# Fitting a nanobody to a tobacco glutathione S-transferase

A lone tryptophan sits among phenylalanines, valines and leucines in a mostly helical site on the C-terminal domain of a probable glutathione S-transferase from Nicotiana tabacum. That domain was the target for a nanobody.

Target sequence: DPYDRALARFWSKFLGDKVAAVVNTFFRKGEEQEKGKEEVYEMLKVLDNELKDKKFFVGDKFGFADIAANLVGFWLGVFEEGYGVVLVTSEKFPNFSRWRDEYINCSQVKESLPSRDELLAFFRARF

Starting nanobody: QVQLQESGGGSVQPGGSLTLSCAASGYISDMLYSGWFRQAPGKENEGVAAIKFEIGDATYADSVKGRFTISRDNAKDTVYLRMNSLKPEDTAIYYCASFVLPDENDELTFYWGQGTQVTVSS

Modelled complex:
Amino acid sequence: DPYDRALARFWSKFLGDKVAAVVNTFFRKGEEQEKGKEEVYEMLKVLDNELKDKKFFVGDKFGFADIAANLVGFWLGVFEEGYGVVLVTSEKFPNFSRWRDEYINCSQVKESLPSRDELLAFFRARF
Amino acid sequence: QVQLQESGGGSVQPGGSLTLSCAASGYISDMLYSGWFRQAPGKENEGVAAIKFEIGDATYADSVKGRFTISRDNAKDTVYLRMNSLKPEDTAIYYCASFVLPDENDELTFYWGQGTQVTVSS
């Protein structure tokens, strides 16, 4: 479906453009880190609004846009838990939180990503 | 594409020392975070040490604190694990892992090395 492909490409690019913000939030400090946190917050607001009344980024089925969303669906949560930082709550981002729970439980995601338990053991050493 | 290559493994007597290296090569914009895991026979993977490349903050598993030191050389995209006072329970395959931002597409990618064997026995 051409429309669905255009949406998938748009969200893939949007998420790709936010890699630096996530990096700055968790792997820098000082002013760079604070700017990163603000950009991540704004990204989450956009994603939460888009996911209103949608199960996945392109409707009710897991698709290519969701595959491209591993930054926010998987890595953001690993970094939050590992570093003890809370950026996402159901109160602030209810639609994104629901999407992330669905994303994590999707079999395509589980089979293609590193073991979360191994990564969390690594990050729980606290940076 | 990025590759991680471990080296420096081998056999030593208890109380001995080894230094492992993990060199990253390929199209790399930033080395963000690197560390070492290990897997002993019959055990799950265990995080050993990790370091944030830019700021140099390091962390260690409790089992290796005071004996192991992680360090990095930003210019060479290389992370090191200096292991002192080695014990038989340190016997494992040691894997390097890194979060890397490649030059070509800004996609954050987690890479694993192929592992290097460390054996501590008399």

The target's tryptophan, W75, shared the site with the aromatic F27, F79, Y83, F122 and F123 and the charged R28, K29, E118 and R126. The nanobody met it with all three binding loops (CDR1, CDR2 and CDR3) and some framework. Positions are numbered sequentially, not by an antibody scheme.

A script made each mutant from the incumbent, the best design up to that point. Every structure and outcome here was predicted, and none came from measurement.

## T to A at position 59, F to Y at position 99

This pair was predicted to be deleterious, so the starting design stayed. In CDR2, T59 had rested against target A125 and F127, while F99 in CDR3 sat among target F27, W75, F79 and F123. The mutant could not be placed reliably. Burying a tyrosine hydroxyl among those rings may have been costly, but either change could have been responsible.

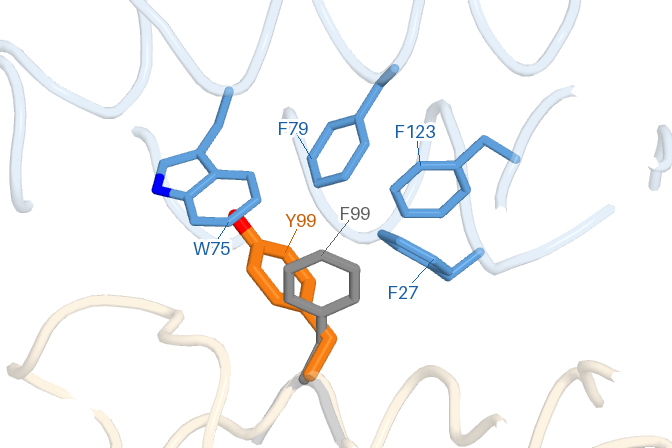
F to Y at position 99, overlaid on the earlier pose, with the old side chain gray, the new one orange, and target F27, W75, F79 and F123 blue. In every panel, a dashed line is a polar contact in that particular model; the text counts only contacts that most of the models share.

## G to T at position 35

By the model, the mutant was less likely to bind, and it was dropped. G35 in CDR1 had only grazed target F122, and with threonine the model found no convincing arrangement. A polar side chain may have been unwelcome beside that ring.

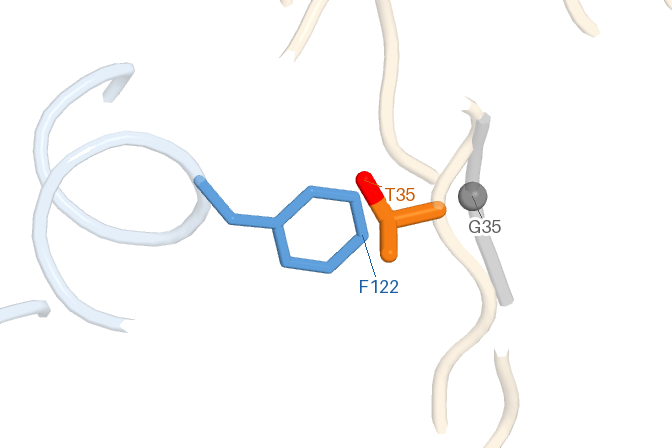
G to T at position 35, overlaid on the earlier pose beside target F122.

## Y to F at position 33, G to I at position 35

Together these CDR1 changes were predicted to be neutral, leaving the incumbent in place. Binder F33 kept the tyrosine's contacts with target F27 and F123 but lost F122, which binder I35 now covered. Binder F99 also lost target F123. Position 35 evidently had room for a branched side chain in this setting, so size alone seems a poor explanation for the threonine result.

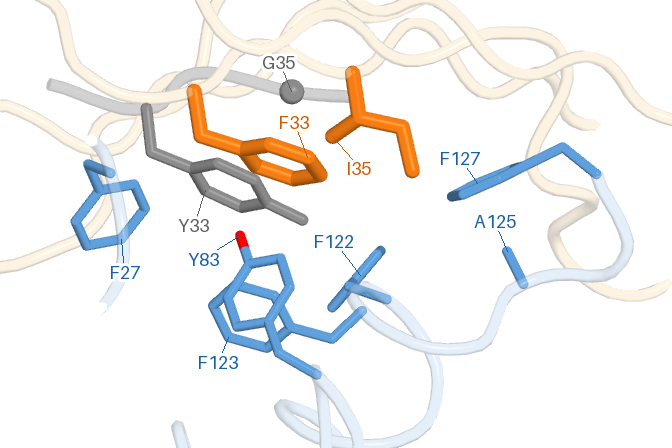
Y to F at position 33 and G to I at position 35, with target residues including F27, F122 and F123.

## G to W at position 35, T to I at position 59

The model rated this mutant less likely to bind, and it was discarded. No dependable structure showed what became of the old contacts with target F122, A125 and F127. Tryptophan may have overfilled the space at binder position 35, though its effect cannot be separated from that of I59.

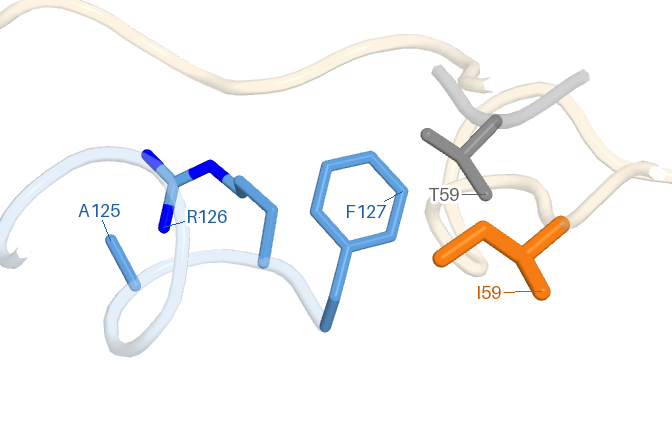
T to I at position 59, with target A125, R126 and F127.

## E to L at position 54, L to F at position 108

Predicted to be strongly beneficial, both changes entered a new incumbent. In CDR3, L108 had touched only target F79, whereas phenylalanine also reached V23, L71 and W75. The larger ring plausibly filled that hydrophobic patch more completely.

In CDR2, E54 had formed a salt bridge with target R28 but lay near the like-charged target E32. Leucine removed both the attraction and the repulsion, and lay against target F27 and R28. The pair prevailed even though binder D30 also lost its salt bridge to target R28 and CDR1 gave up some packing.

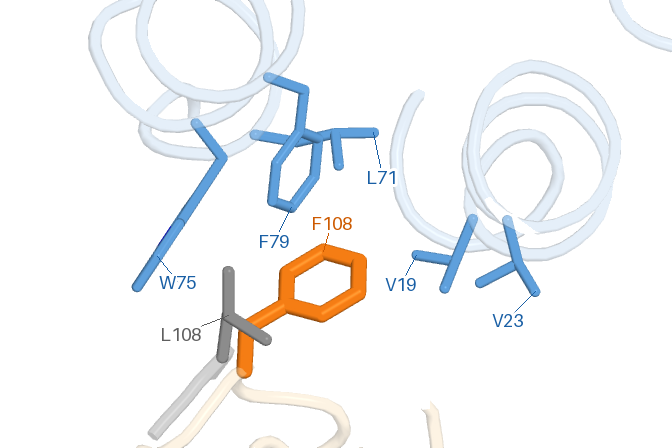
L to F at position 108, with the old binder overlaid on the new pose, beside target V19, V23, L71, W75 and F79.

## Y to E at position 33, L to Y at position 101

This mutant was more likely to bind, by the model, and became the incumbent. Binder Y33 had leaned on target F122 and F123, while glutamate made a hydrogen bond to target Y83 and a salt bridge with R126, both natural partners for a carboxylate. In CDR3, Y101 touched target V19 as leucine had.

Elsewhere, binder K52 gained a hydrogen bond to the backbone of target F26, and binder E107 lost one to target N70. The new polar contacts may have helped, but neither change was tested alone.

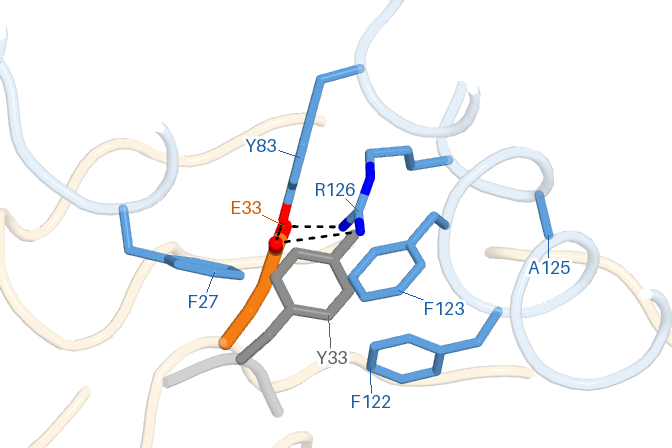
Y to E at position 33, with target residues including Y83, F122, F123 and R126.

## F to L at position 110

A large benefit was predicted for this single change, which was carried forward. In CDR3, F110 had lain against target E118 and L119. Leucine kept L119 and traded the charged E118 for F122, suggesting that the smaller, flexible side chain fitted the hydrophobic part of this helix better. Binder E33 also gained contact with target F122, while binder T59 lost target F127.

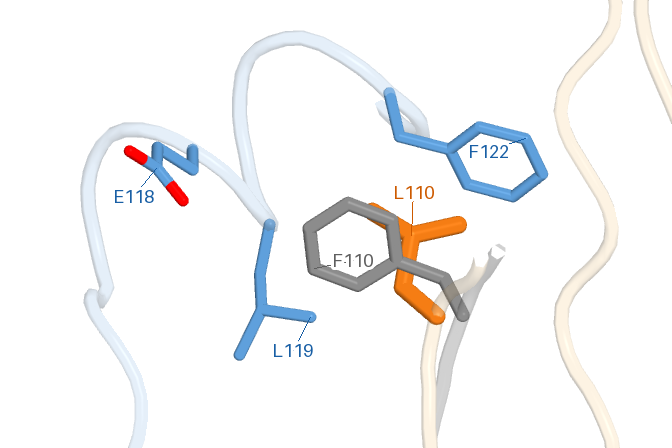
F to L at position 110, with target E118, L119 and F122.

## E to W at position 33, L to M at position 110

The mutant was much less likely to bind, by the model, and the incumbent held. Binder W33 met target F122 and F123 but gave up the glutamate's polar links to Y83 and R126. Binder M110 kept target F122 and lost L119, and binder F99 lost target F122. Losses at either changed position could have mattered.

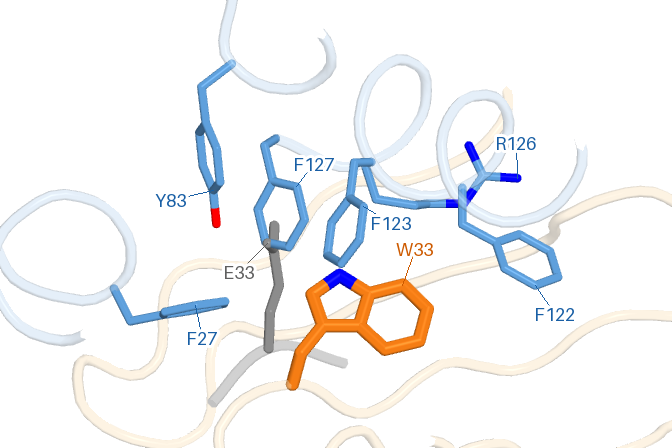
E to W at position 33, with target residues including Y83, F122, F123 and R126.

## L to D at position 32, F to N at position 99

These changes were predicted to be strongly deleterious and were not kept. L32 in CDR1 had covered target V23 and F27, and binder F99 had nestled in the target's aromatic cluster. The mutant had no trustworthy placement. Both changes put polar groups where hydrophobic packing had been, probably demanding the loss of bound water for little return.

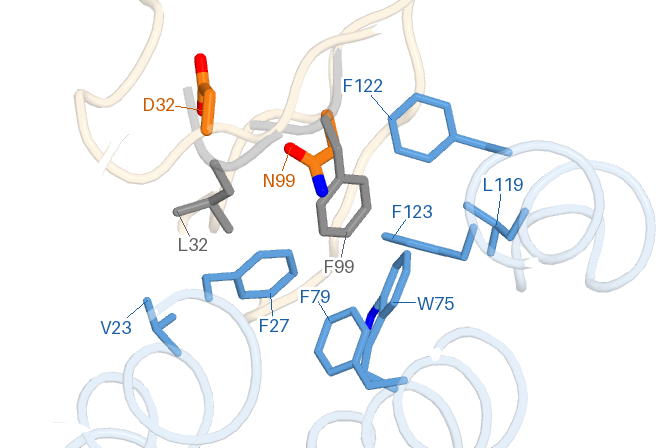
L to D at position 32 and F to N at position 99, overlaid on the earlier pose, with target residues including V23, F27, W75 and F79.

## E to K at position 33, F to I at position 53

The prediction was neutral, and the incumbent remained. Binder K33 lost the links to target Y83 and R126 but lay along target F122 and F123, hydrogen bonding to their backbone. Position 53 in CDR2 made no consistent target contact with either side chain. Since reversing the charge was tolerated, the salt bridge appeared replaceable.

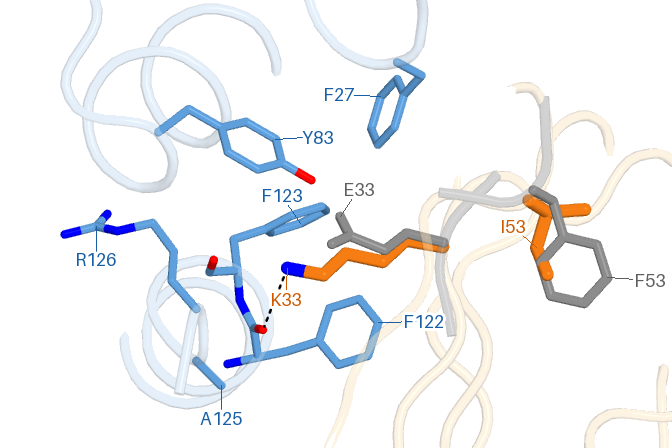
E to K at position 33 and F to I at position 53, with target residues including Y83, F122, F123 and R126.

## T to K at position 59

By the model, this mutant was about as likely to bind as the incumbent, and it was not adopted. Binder T59 had only brushed target R126, while lysine reached target F127. A contact with the last residue of the chain apparently added little.

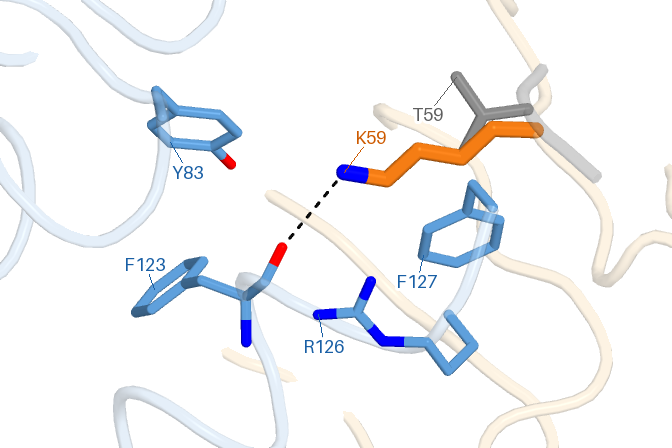
T to K at position 59, with target Y83, F123, R126 and F127.

## L to V at position 54, L to R at position 110

A deleterious effect was predicted, so neither change survived. Binder V54 still touched target R28. Binder R110 kept target L119 and F122 and added a salt bridge and a backbone hydrogen bond with E118, so its own contacts do not explain the decline. The cost may have lain elsewhere, as binder E33 lost its packing against target F122, and binder D57 against target K29.

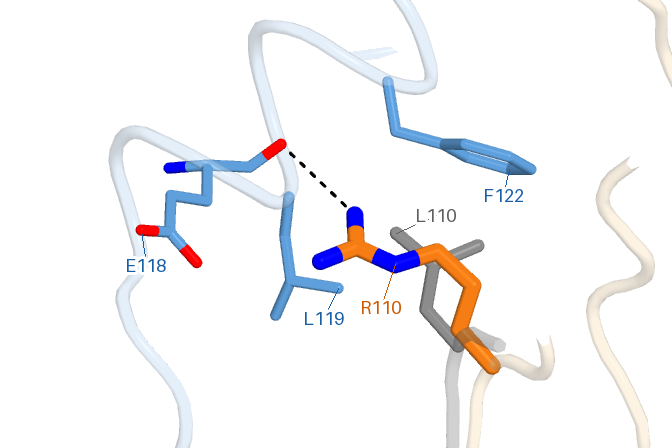
L to R at position 110, with target E118, L119 and F122.

## E to I at position 33, F to E at position 108

Binding became far less likely, by the model, and the mutant was set aside. Binder F108 had spanned target V19, V23, L71, W75 and F79, whereas glutamate held no lasting contact, as might be expected of a charge facing an oily patch. Binder I33 touched target F27, F122 and F123 but lost the polar links to Y83 and R126. Binder Y101 picked up target L71 and W75, evidently without making up the difference.

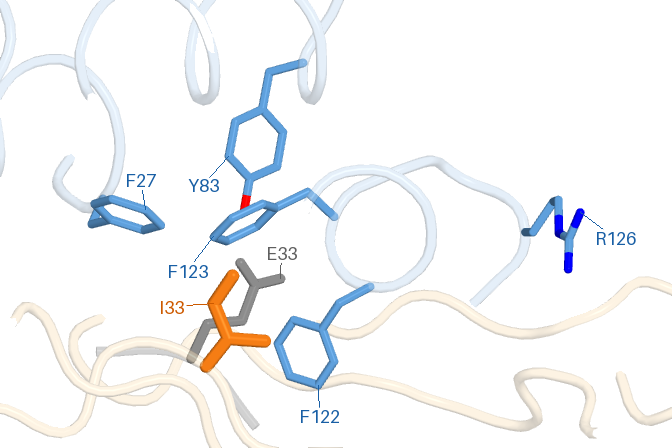
E to I at position 33, with target F27, Y83, F122, F123 and R126.

## A to W at position 97, L to I at position 110

This CDR3 pair was predicted to be deleterious and left the incumbent unchanged. Binder W97 added target R126 to the alanine's contact with F122, while binder I110 kept target F122 but lost L119. Binder E33 and F99 both lost target F122, so the bulky tryptophan may have displaced useful packing.

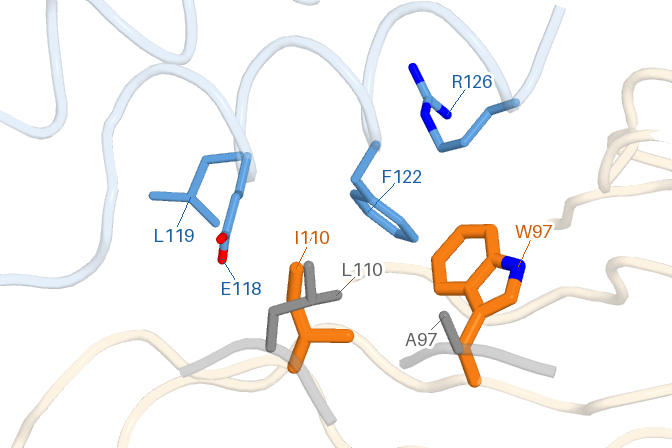
A to W at position 97 and L to I at position 110, with target E118, L119, F122 and R126.

## L to P at position 32, Y to F at position 101

The model judged this mutant much less likely to bind, and it was rejected. Binder P32 kept target F27 but lost V23, while binder F101 still met target V19. Binder K52 lost its hydrogen bond to target F26, and binder D57 its packing against target K29. Proline restricts the backbone and may have reshaped CDR1 and its neighbours, though a role for the missing tyrosine hydroxyl cannot be excluded.

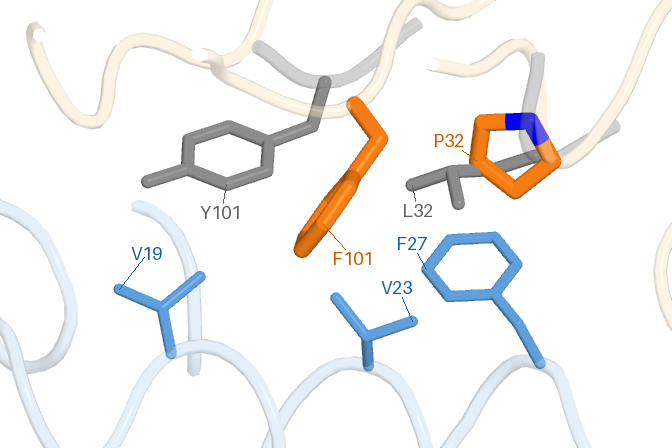
L to P at position 32 and Y to F at position 101, with target V19, V23 and F27.

## The final design

The best design overall arose from F to L at position 110. It also carried Y to E at position 33, E to L at position 54, L to Y at position 101 and L to F at position 108. By the model, it was far more likely to bind than the start, and its interface was predicted with confidence.

Final sequence: QVQLQESGGGSVQPGGSLTLSCAASGYISDMLESGWFRQAPGKENEGVAAIKFLIGDATYADSVKGRFTISRDNAKDTVYLRMNSLKPEDTAIYYCASFVYPDENDEFTLYWGQGTQVTVSS

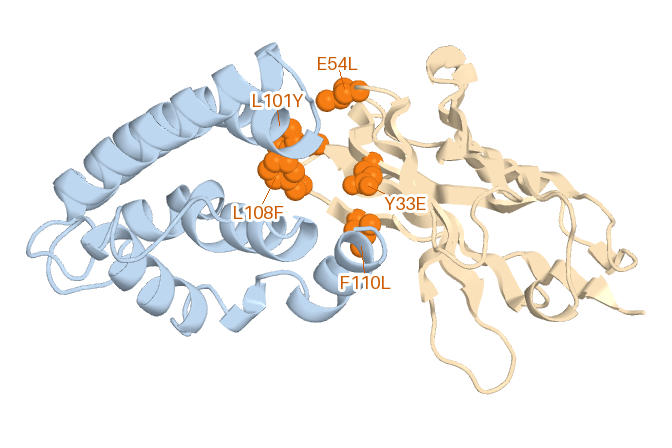
The final complex, with the target pale blue, the binder pale orange, and side chains that differ from the start as orange spheres.

## What this target wants

The predictions favor a hydrophobic CDR3 with side chains sized to their surroundings. Binder F99 occupied the cluster of target F27, W75, F79, F122 and F123, and binder F108 covered the adjoining patch around target V23 and L71. Leucine at binder position 110, against target L119 and F122, was the only improvement isolated as a single change. Methionine, arginine and isoleucine there all fared worse, although each came with a second change.

Around that core, the predictions favor binder L32 against target V23 and F27, binder L54 beside target R28, and binder Y101 on target V19. At binder position 33 they favor a long polar side chain that can hydrogen bond, with glutamate and lysine faring similarly.

They argue against polar replacements at binder positions 32, 99 and 108, proline at 32, threonine at 35, and tryptophan at 33, 35 or 97, though most of that evidence came from paired changes. Salt bridges were an unreliable guide to predicted binding, and the model appeared to favor well-fitted hydrophobic packing over extra charge pairs.